Researcher: An arginine sits on a loop at this site on FtsH, the ATP-dependent zinc metalloprotease of Enterobacteriaceae, and a nanobody reaches it with CDR3.

The target sequence is: MASESNGRKVDYSTFLQEVNNDQVREARINGREINVTKKDSNRYTTYIPVQDPKLLDNLLTKNVKVVGEPPEEPLEHHHHHH

The starting nanobody is: QVQLVESGGGLVQAGGSLRLSCAASGRTSDIEFIGWFRQAPGKEREIVGAIKWSSGTAYYADSVRGRVTISRDYAQNTVYLQMNSLKPEDTAVYYCAAFMWERDPLGRGPMLSFYWGQGTQVTVSS

This is the structural model for those sequences.
């Protein structure tokens, strides 16, 4: 059957359910990606599939440690030099 | 784009109080949350609390609960962090950040973007 391992991917809806059940310790948010650490120290990655205006409310209400990843350099993309 | 400027840092005695400000400019209507973070020497940046831009509802990390208050002046695009009963362990650079939804430039879906201020130093002496 399925076995959990570090670095696995989990559906966003499952992530939200685990937040609601007080199972998540930390969420590191990098754009569309969330690197999750559970209170039992298991880790996984999930992806934001749609804009979720309640995401931060839910995390903060449940005292999840929210960490913004340092910006990947937001390169100014010059598609063409003038 | 959104630009954030923190102010109000300084030297304060233990037990004292300090109020920090975070002034936002640019495309402020798209902001979901303004968060306050701090980074002590040798430590990771940690959330202190956040305020939902539209409602003014504030959230606090357990480490500071009961000692800080976050409020906003929506008309001035400014968020405040009031810190009371300060301790030497509160010494850190304090940053504000705006959290807003943006489109992934590759079109893969929404992304949550963070725009950071440059920080303001708070030093709490015994």
């Amino acid at each position: 059957m399925a076995s959990e391992s570090n670095g696995r991917k989990v559906d966003y809806s499952t992530f939200l359910q685990e937040v609601n059940n007080d199972q998540v310790r930390e969420a590191r948010i990098n754009g569309r990606e969330i690197n999750v650490t559970k209170k039992d120290s298991n880790r996984y990655t999930t992806y934001i599939p749609v804009q979720d205006p309640k995401l931060l409310d839910n995390l903060l209400t449940k005292n999840v440690k929210v960490v913004g990843e340092p910006p990947e350099e937001p390169l100014e993309h010059h598609h063409h030099h003038h | 784009q959104v630009q954030l400027v923190e102010s109000g840092g300084g030297l304060v005695q233990a037990g004292g109080s300090l109020r920090l400000s975070c002034a936002a400019s640019g495309r402020t209507s798209d902001i979901e949350f303004i968060g306050w973070f701090r980074q002590a020497p040798g430590k990771e940046r940690e959330i202190v609390g956040a305020i939902k831009w539209s409602s003014g509802t504030a959230y606090y990390a357990d480490s500071v609960r009961g000692r800080v208050t976050i409020s906003r002046d929506y008309a001035q695009n400014t968020v405040y962090l009031q810190m009371n009963s300060l301790k030497p362990e509160d010494t850190a650079v304090y940053y504000c950040a705006a959290f807003m939804w943006e489109r992934d430039p590759l079109g893969r879906g929404p992304m949550l973007s963070f725009y950071w201020g440059q920080g303001t130093q708070v030093t709490v002496s015994s």

How does it sit there?

Modeller: All structures and binding changes here are a model's predictions, not observations. Numbering runs sequentially along each chain, without an antibody scheme. The arginine is target R32. CDR3 covers it, along with target I29, G31 and the I48 to D52 loop, while CDR1 and CDR2 meet the target helix at L56, D57 and L60. Each round is compared with the template, the best design so far.

Researcher: The first substitution is F114→Y, in CDR3. The phenylalanine rests on target I29 and G68. What does a hydroxyl do?

Modeller: It is predicted to be harmless, with no gain, so the template stays. The tyrosine keeps G68 but leaves I29, and binder W116 picks up target E69.

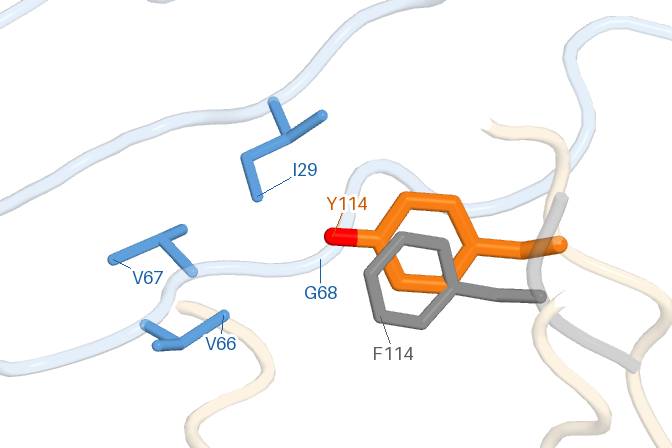
F114→Y near target I29 and G68, with the old side chain gray, the new one orange and target residues blue. The close-ups each come from a single predicted structure, whose polar contacts are dashed; only those that persist from model to model count as bonds in the text.

Researcher: What about W101→L with F114→N? The CDR3 tryptophan lies against target I48, Q51 and D52, and F114 against I29 and G68.

Modeller: The pair ranks far lower and is dropped. The model cannot place this nanobody with confidence, so there are no contacts to interpret. Removing both aromatics may cost too much packing, but their shares cannot be separated.

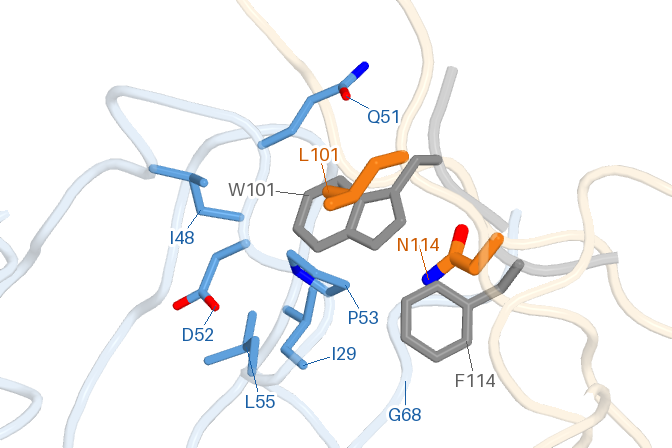
W101→L and F114→N, with target I29, I48, Q51, D52 and G68.

Researcher: Next are E32→R in CDR1 and K52→R in CDR2. The glutamate only grazes target Q51 and P53, and the lysine forms a salt bridge with target D57.

Modeller: Predicted binding is about unchanged, and neither is kept. The CDR1 arginine finds no lasting partner. Binder R52 preserves the salt bridge and hydrogen-bonds to the P53 backbone, while binder F33 loses target L60. Either positive side chain seems to serve beside D57.

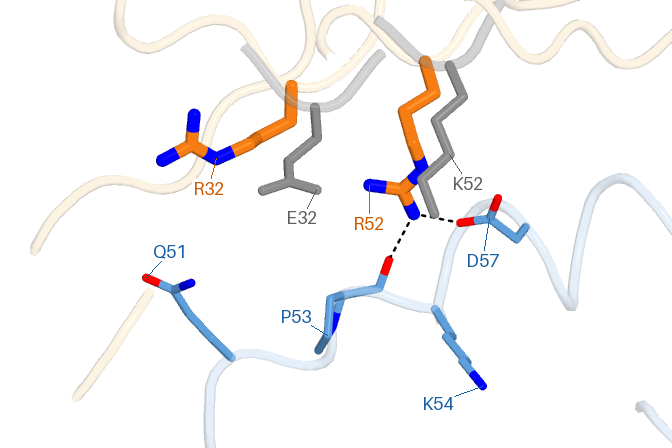
K52→R and E32→R, with target Q51, P53 and D57.

Researcher: Take D104→S, R108→H and F114→L, all in CDR3. D104 and R108 lean on target R32, R108 adding a backbone hydrogen bond, and F114 covers I29 and G68.

Modeller: Together they rank level with the template, which stays. The histidine keeps the packing and hydrogen bond without putting a full positive charge beside R32, while the serine and leucine make only faint contact. The framework gains contacts along target K65 to V67, so gains and losses may cancel.

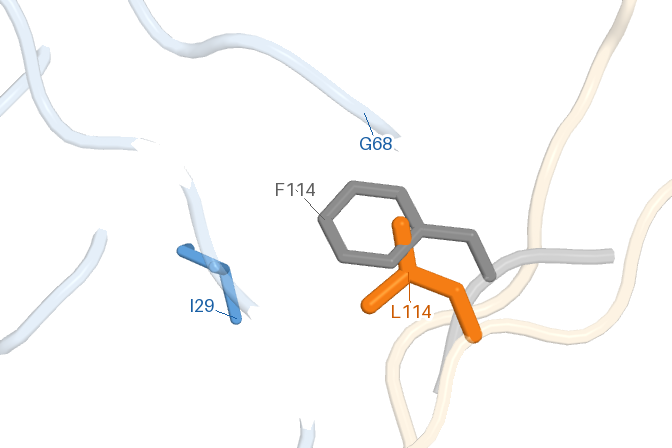
F114→L beside target I29 and G68.

Researcher: And E32→H, M111→Q and L112→T? Binder E32 skims target Q51 and P53. In CDR3, M111 lies on target G31 and R32, and L112 touches I29 and L56 while pairing backbones with G31.

Modeller: The set is predicted to be harmless, but is no improvement and is left behind. The histidine hydrogen-bonds to the P53 backbone, and the glutamine retains only G31. The threonine loses L56, but keeps I29 and the backbone pairing and adds a hydrogen bond to G31. Polar contacts apparently make up for lost packing.

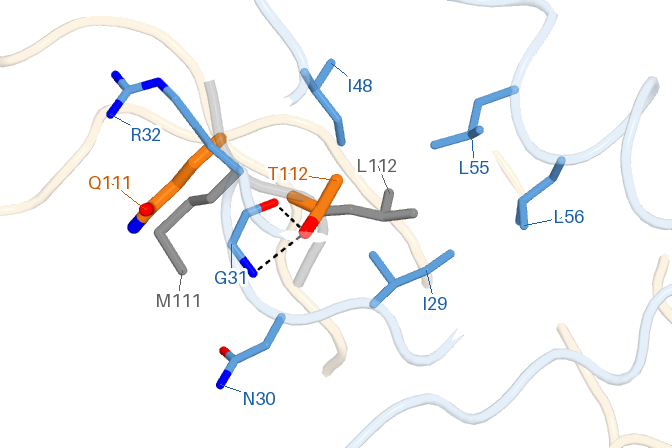
L112→T and M111→Q, with target I29, G31, R32 and L56.

Researcher: Now F33→D in CDR1 and Y59→K in CDR2. F33 covers target L56, D57 and L60, while Y59 hydrogen-bonds to D57 and rests on L60.

Modeller: This is predicted to strengthen binding greatly, and it becomes the template. The aspartate touches only L56. The lysine lies along D57 and L60 and hydrogen-bonds to target T61. Binder I47, in the framework, now meets both leucines, and binder E32 settles on P53. Removing two bulky rings may let the helix seat against I47, and lysine suits the acidic D57, but neither substitution can be credited alone.

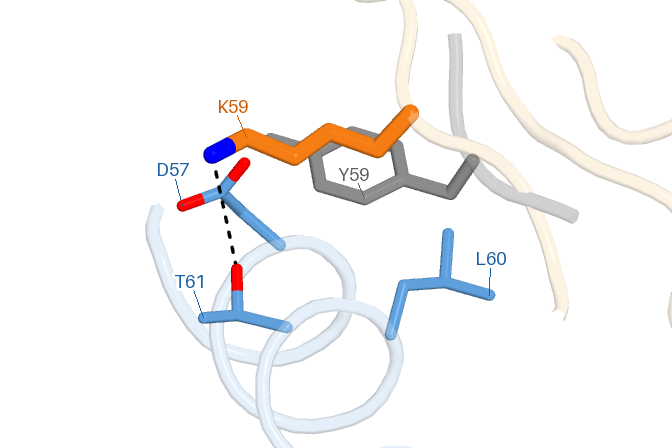
Y59→K beside target D57, L60 and T61.

Researcher: How does L112→M fare? In this template, the leucine touches target I29 and pairs backbones with G31.

Modeller: It is inferior by the score, so leucine stays. Methionine makes the same contacts, which leaves the drop unexplained. Since threonine was tolerated in a combination, the position may prefer a compact, branched side chain.

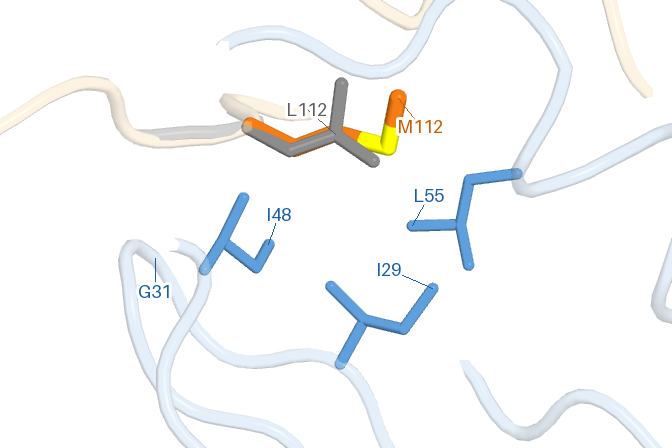
L112→M beside target I29 and G31.

Researcher: Consider W101→Y with R108→S. W101 spans target I48, Q51 and D52, and R108 holds R32 through packing and a backbone hydrogen bond.

Modeller: These are predicted to weaken binding sharply and are discarded. Tyrosine keeps Q51 and D52 and hydrogen-bonds to the D52 backbone, but no longer reaches I48. The serine and binder D104 both lose hold of R32. The smaller ring may cover the loop too poorly, though either substitution could be responsible.

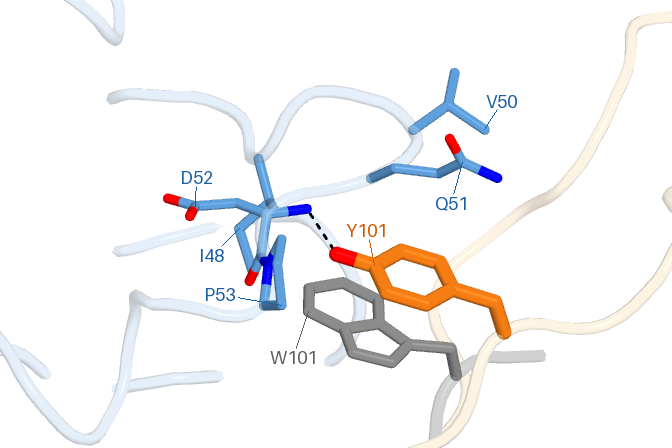
W101→Y with target I48, Q51 and D52.

Researcher: What of K59→Q, R108→H and F114→G? K59 contacts target D57, L60 and T61, R108 holds R32, and F114 now touches just I29.

Modeller: They rank about the same, leaving the template in place. Glutamine keeps D57 and L60 without the T61 hydrogen bond. Neither histidine nor glycine makes steady contact. Binder F37 gains target G68, while binder I47 and A50 lose L56. This suggests that none of the three replaced side chains is indispensable.

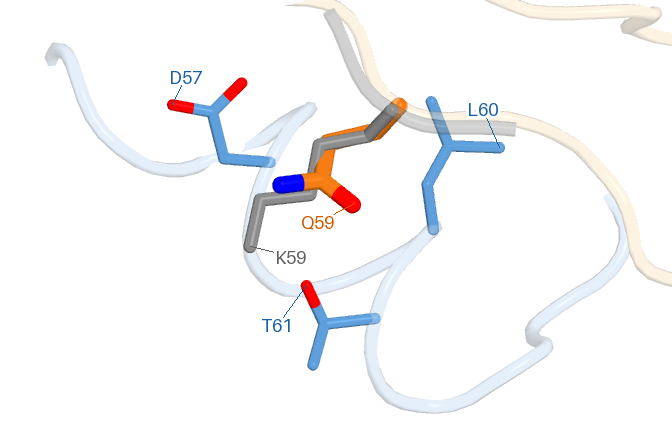
K59→Q beside target D57, L60 and T61.

Researcher: Then F114→L by itself, replacing the ring that lies on target I29?

Modeller: That is predicted to be helpful and joins the template. The leucine merely brushes I29 and G68, but binder F37 gains G68, D104 forms a salt bridge with target R32, and P110 reaches target I48. A smaller side chain may let its neighbours settle closer. Leucine and glycine brought no net gain in earlier combinations, so context seems to matter.

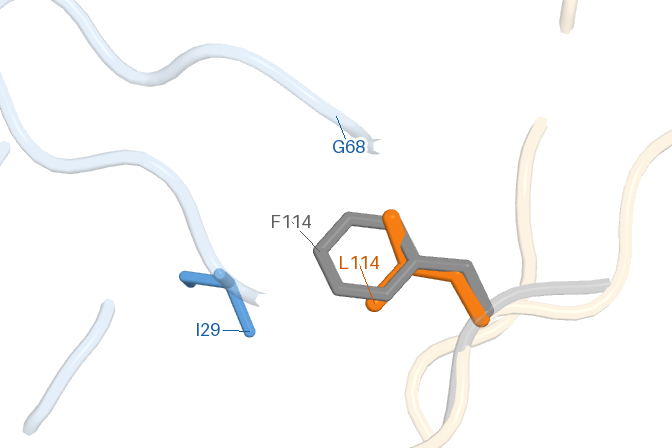
F114→L with target I29 and G68.

Researcher: What happens with E32→P, where the CDR1 glutamate rests on target P53?

Modeller: Predicted binding hardly moves, and the glutamate stays. Proline has no steady contact. Binder L114 gains target I29, and binder I47 loses L56. With arginine and histidine also tolerated in combinations, this position looks peripheral.

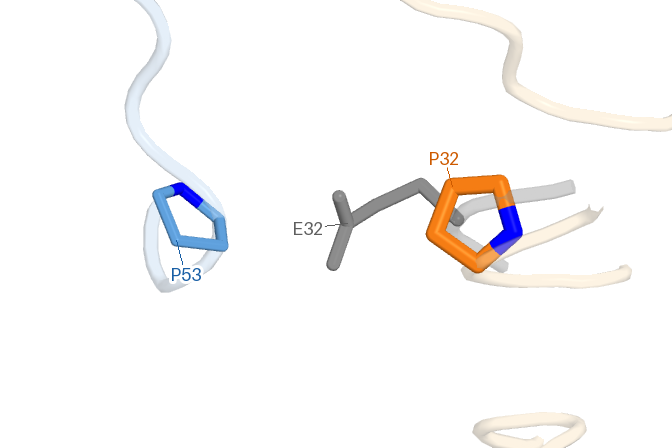
E32→P beside target P53.

Researcher: Next come F99→M, R103→D and P110→A, in CDR3. F99 touches target L56, R103 has no stable partner, and P110 lies along target I48 to Q51.

Modeller: The trio is superior by the score and is carried forward. Methionine keeps L56, and the aspartate just grazes Q51. Alanine retains V50 and Q51 and forms a backbone hydrogen bond with I48. Unlike proline, it has an amide hydrogen to donate, which is a plausible source of the gain, though no variant isolates it.

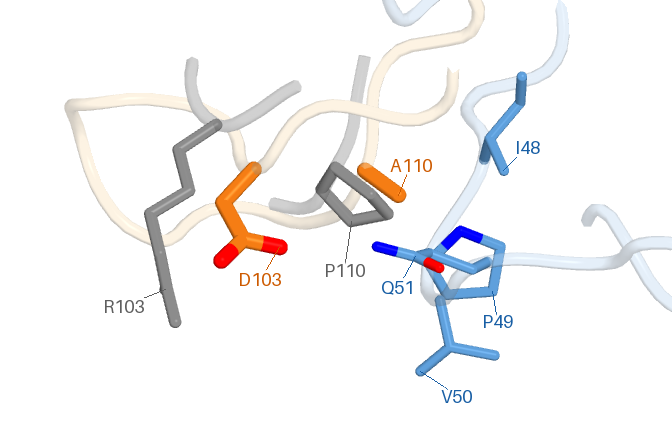
P110→A and R103→D, with target I48, V50 and Q51.

Researcher: And R108→Y alone? That arginine packs against target R32 and makes a backbone hydrogen bond to it, despite their like charges.

Modeller: It is predicted to be harmless, without benefit, so arginine stays. Tyrosine hardly meets R32, and binder D104 loses its contact there. Relief from repulsion may offset the lost contacts.

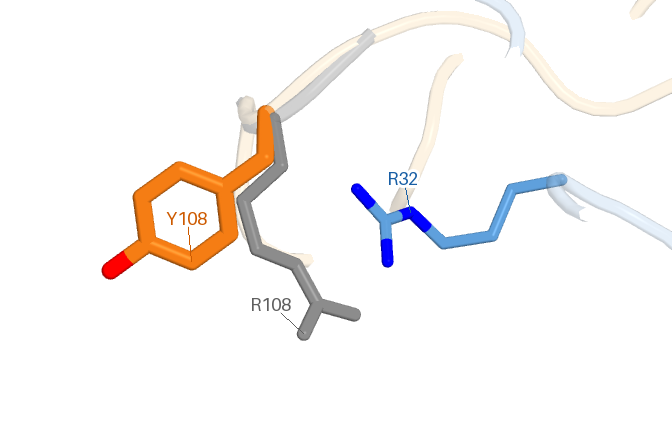
R108→Y beside target R32.

Researcher: How about D104→F with L112→H? D104 lies against target R32, and L112 has its I29 contact and backbone pairing with G31.

Modeller: The combination ranks far lower and is set aside. Phenylalanine finds no steady partner, and binder R108 stops packing against R32. Histidine shifts to target I48 and D52, hydrogen-bonding to the D52 backbone but abandoning I29 and G31. Losing that anchor probably hurts, although D104→F may contribute.

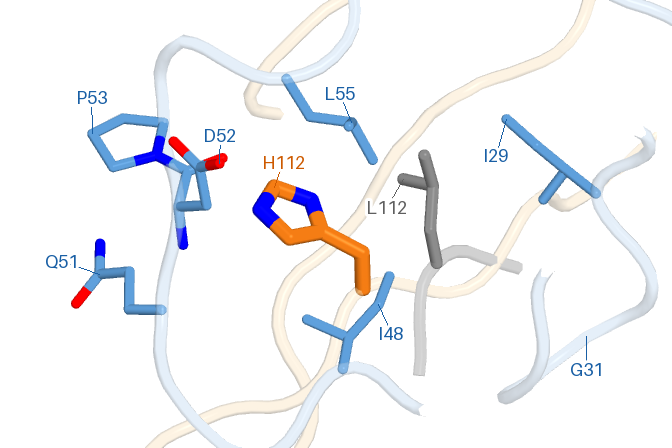
L112→H among target I29, G31, I48 and D52.

Researcher: What about G109→I, where the CDR3 glycine lightly touches target I48 and P49?

Modeller: It is predicted to be harmful, and glycine remains. Isoleucine packs against target R32, but binder D104 and R108 both stop doing so. The added bulk may displace them, or the loop may need glycine's flexibility.

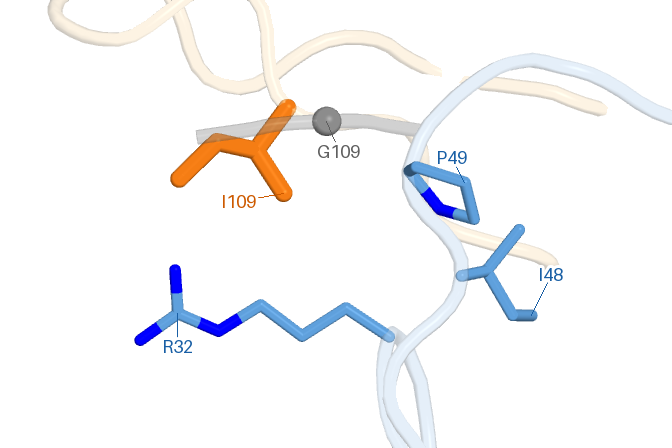
G109→I with target R32, I48 and P49.

Researcher: And W101→K, replacing the ring across target I48, Q51 and D52?

Modeller: This is predicted to weaken binding greatly, so tryptophan stays. Lysine only skims Q51 and forms no salt bridge with D52. Binder L112 gains I48, but D104 and R108 lose their packing on target R32. The broad indole probably both covers the target loop and braces CDR3, which also fits the rounds with leucine and tyrosine here.

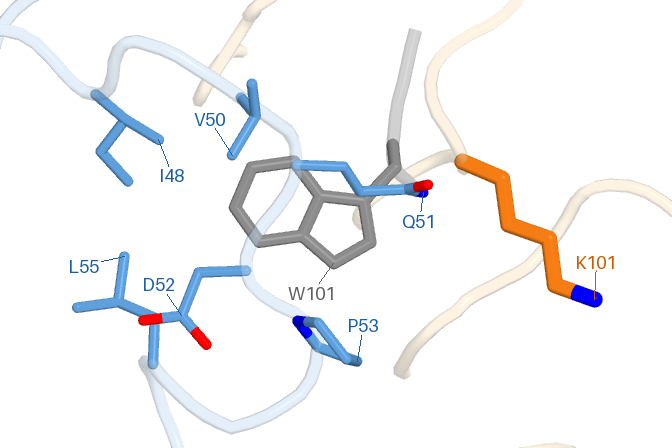
W101→K with target I48, Q51 and D52.

Researcher: Which design comes out best overall?

Modeller: The one carrying F33→D, Y59→K, F99→M, R103→D, P110→A and F114→L. It ranks far higher than the start, and its predicted interface is confident.

Its sequence is: QVQLVESGGGLVQAGGSLRLSCAASGRTSDIEDIGWFRQAPGKEREIVGAIKWSSGTAKYADSVRGRVTISRDYAQNTVYLQMNSLKPEDTAVYYCAAMMWEDDPLGRGAMLSLYWGQGTQVTVSS

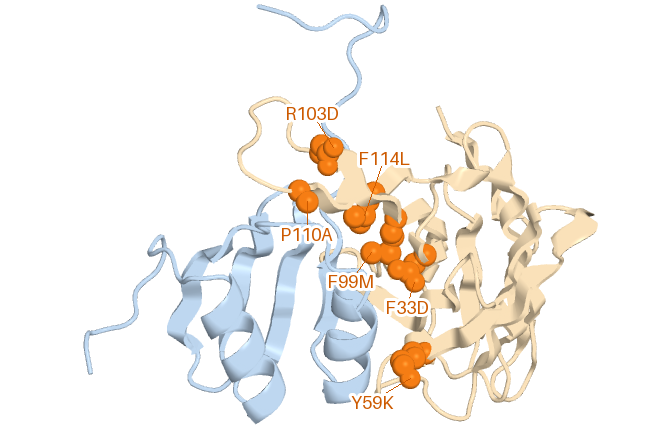
The whole final complex, with the target pale blue, the binder pale orange and side chains that differ from the start as orange spheres.

Researcher: So what does this target want from a binder?

Modeller: In CDR3, the predictions favor tryptophan at 101 across target I48, Q51 and D52, and a compact side chain such as leucine at 112, touching I29 with its backbone paired to G31. They also favor glycine at 109, leucine over phenylalanine at 114 and, less certainly, alanine at 110, whose backbone can bond to I48.

At the target helix, they favor aspartate at 33 and lysine at 59 as a pair over two aromatics, with nonpolar I47 and M99 against target L56. The modelled framework also carries part of the interface: binder E44 and E46 form salt bridges with target R28 and K65, and R45 and I47 pair backbones with G68 and V66.

Binder positions 32 and 108 appear tolerant. The predictions argue against replacing W101, adding bulk at 109, lengthening the side chain at 112, or pulling that residue away from target G31.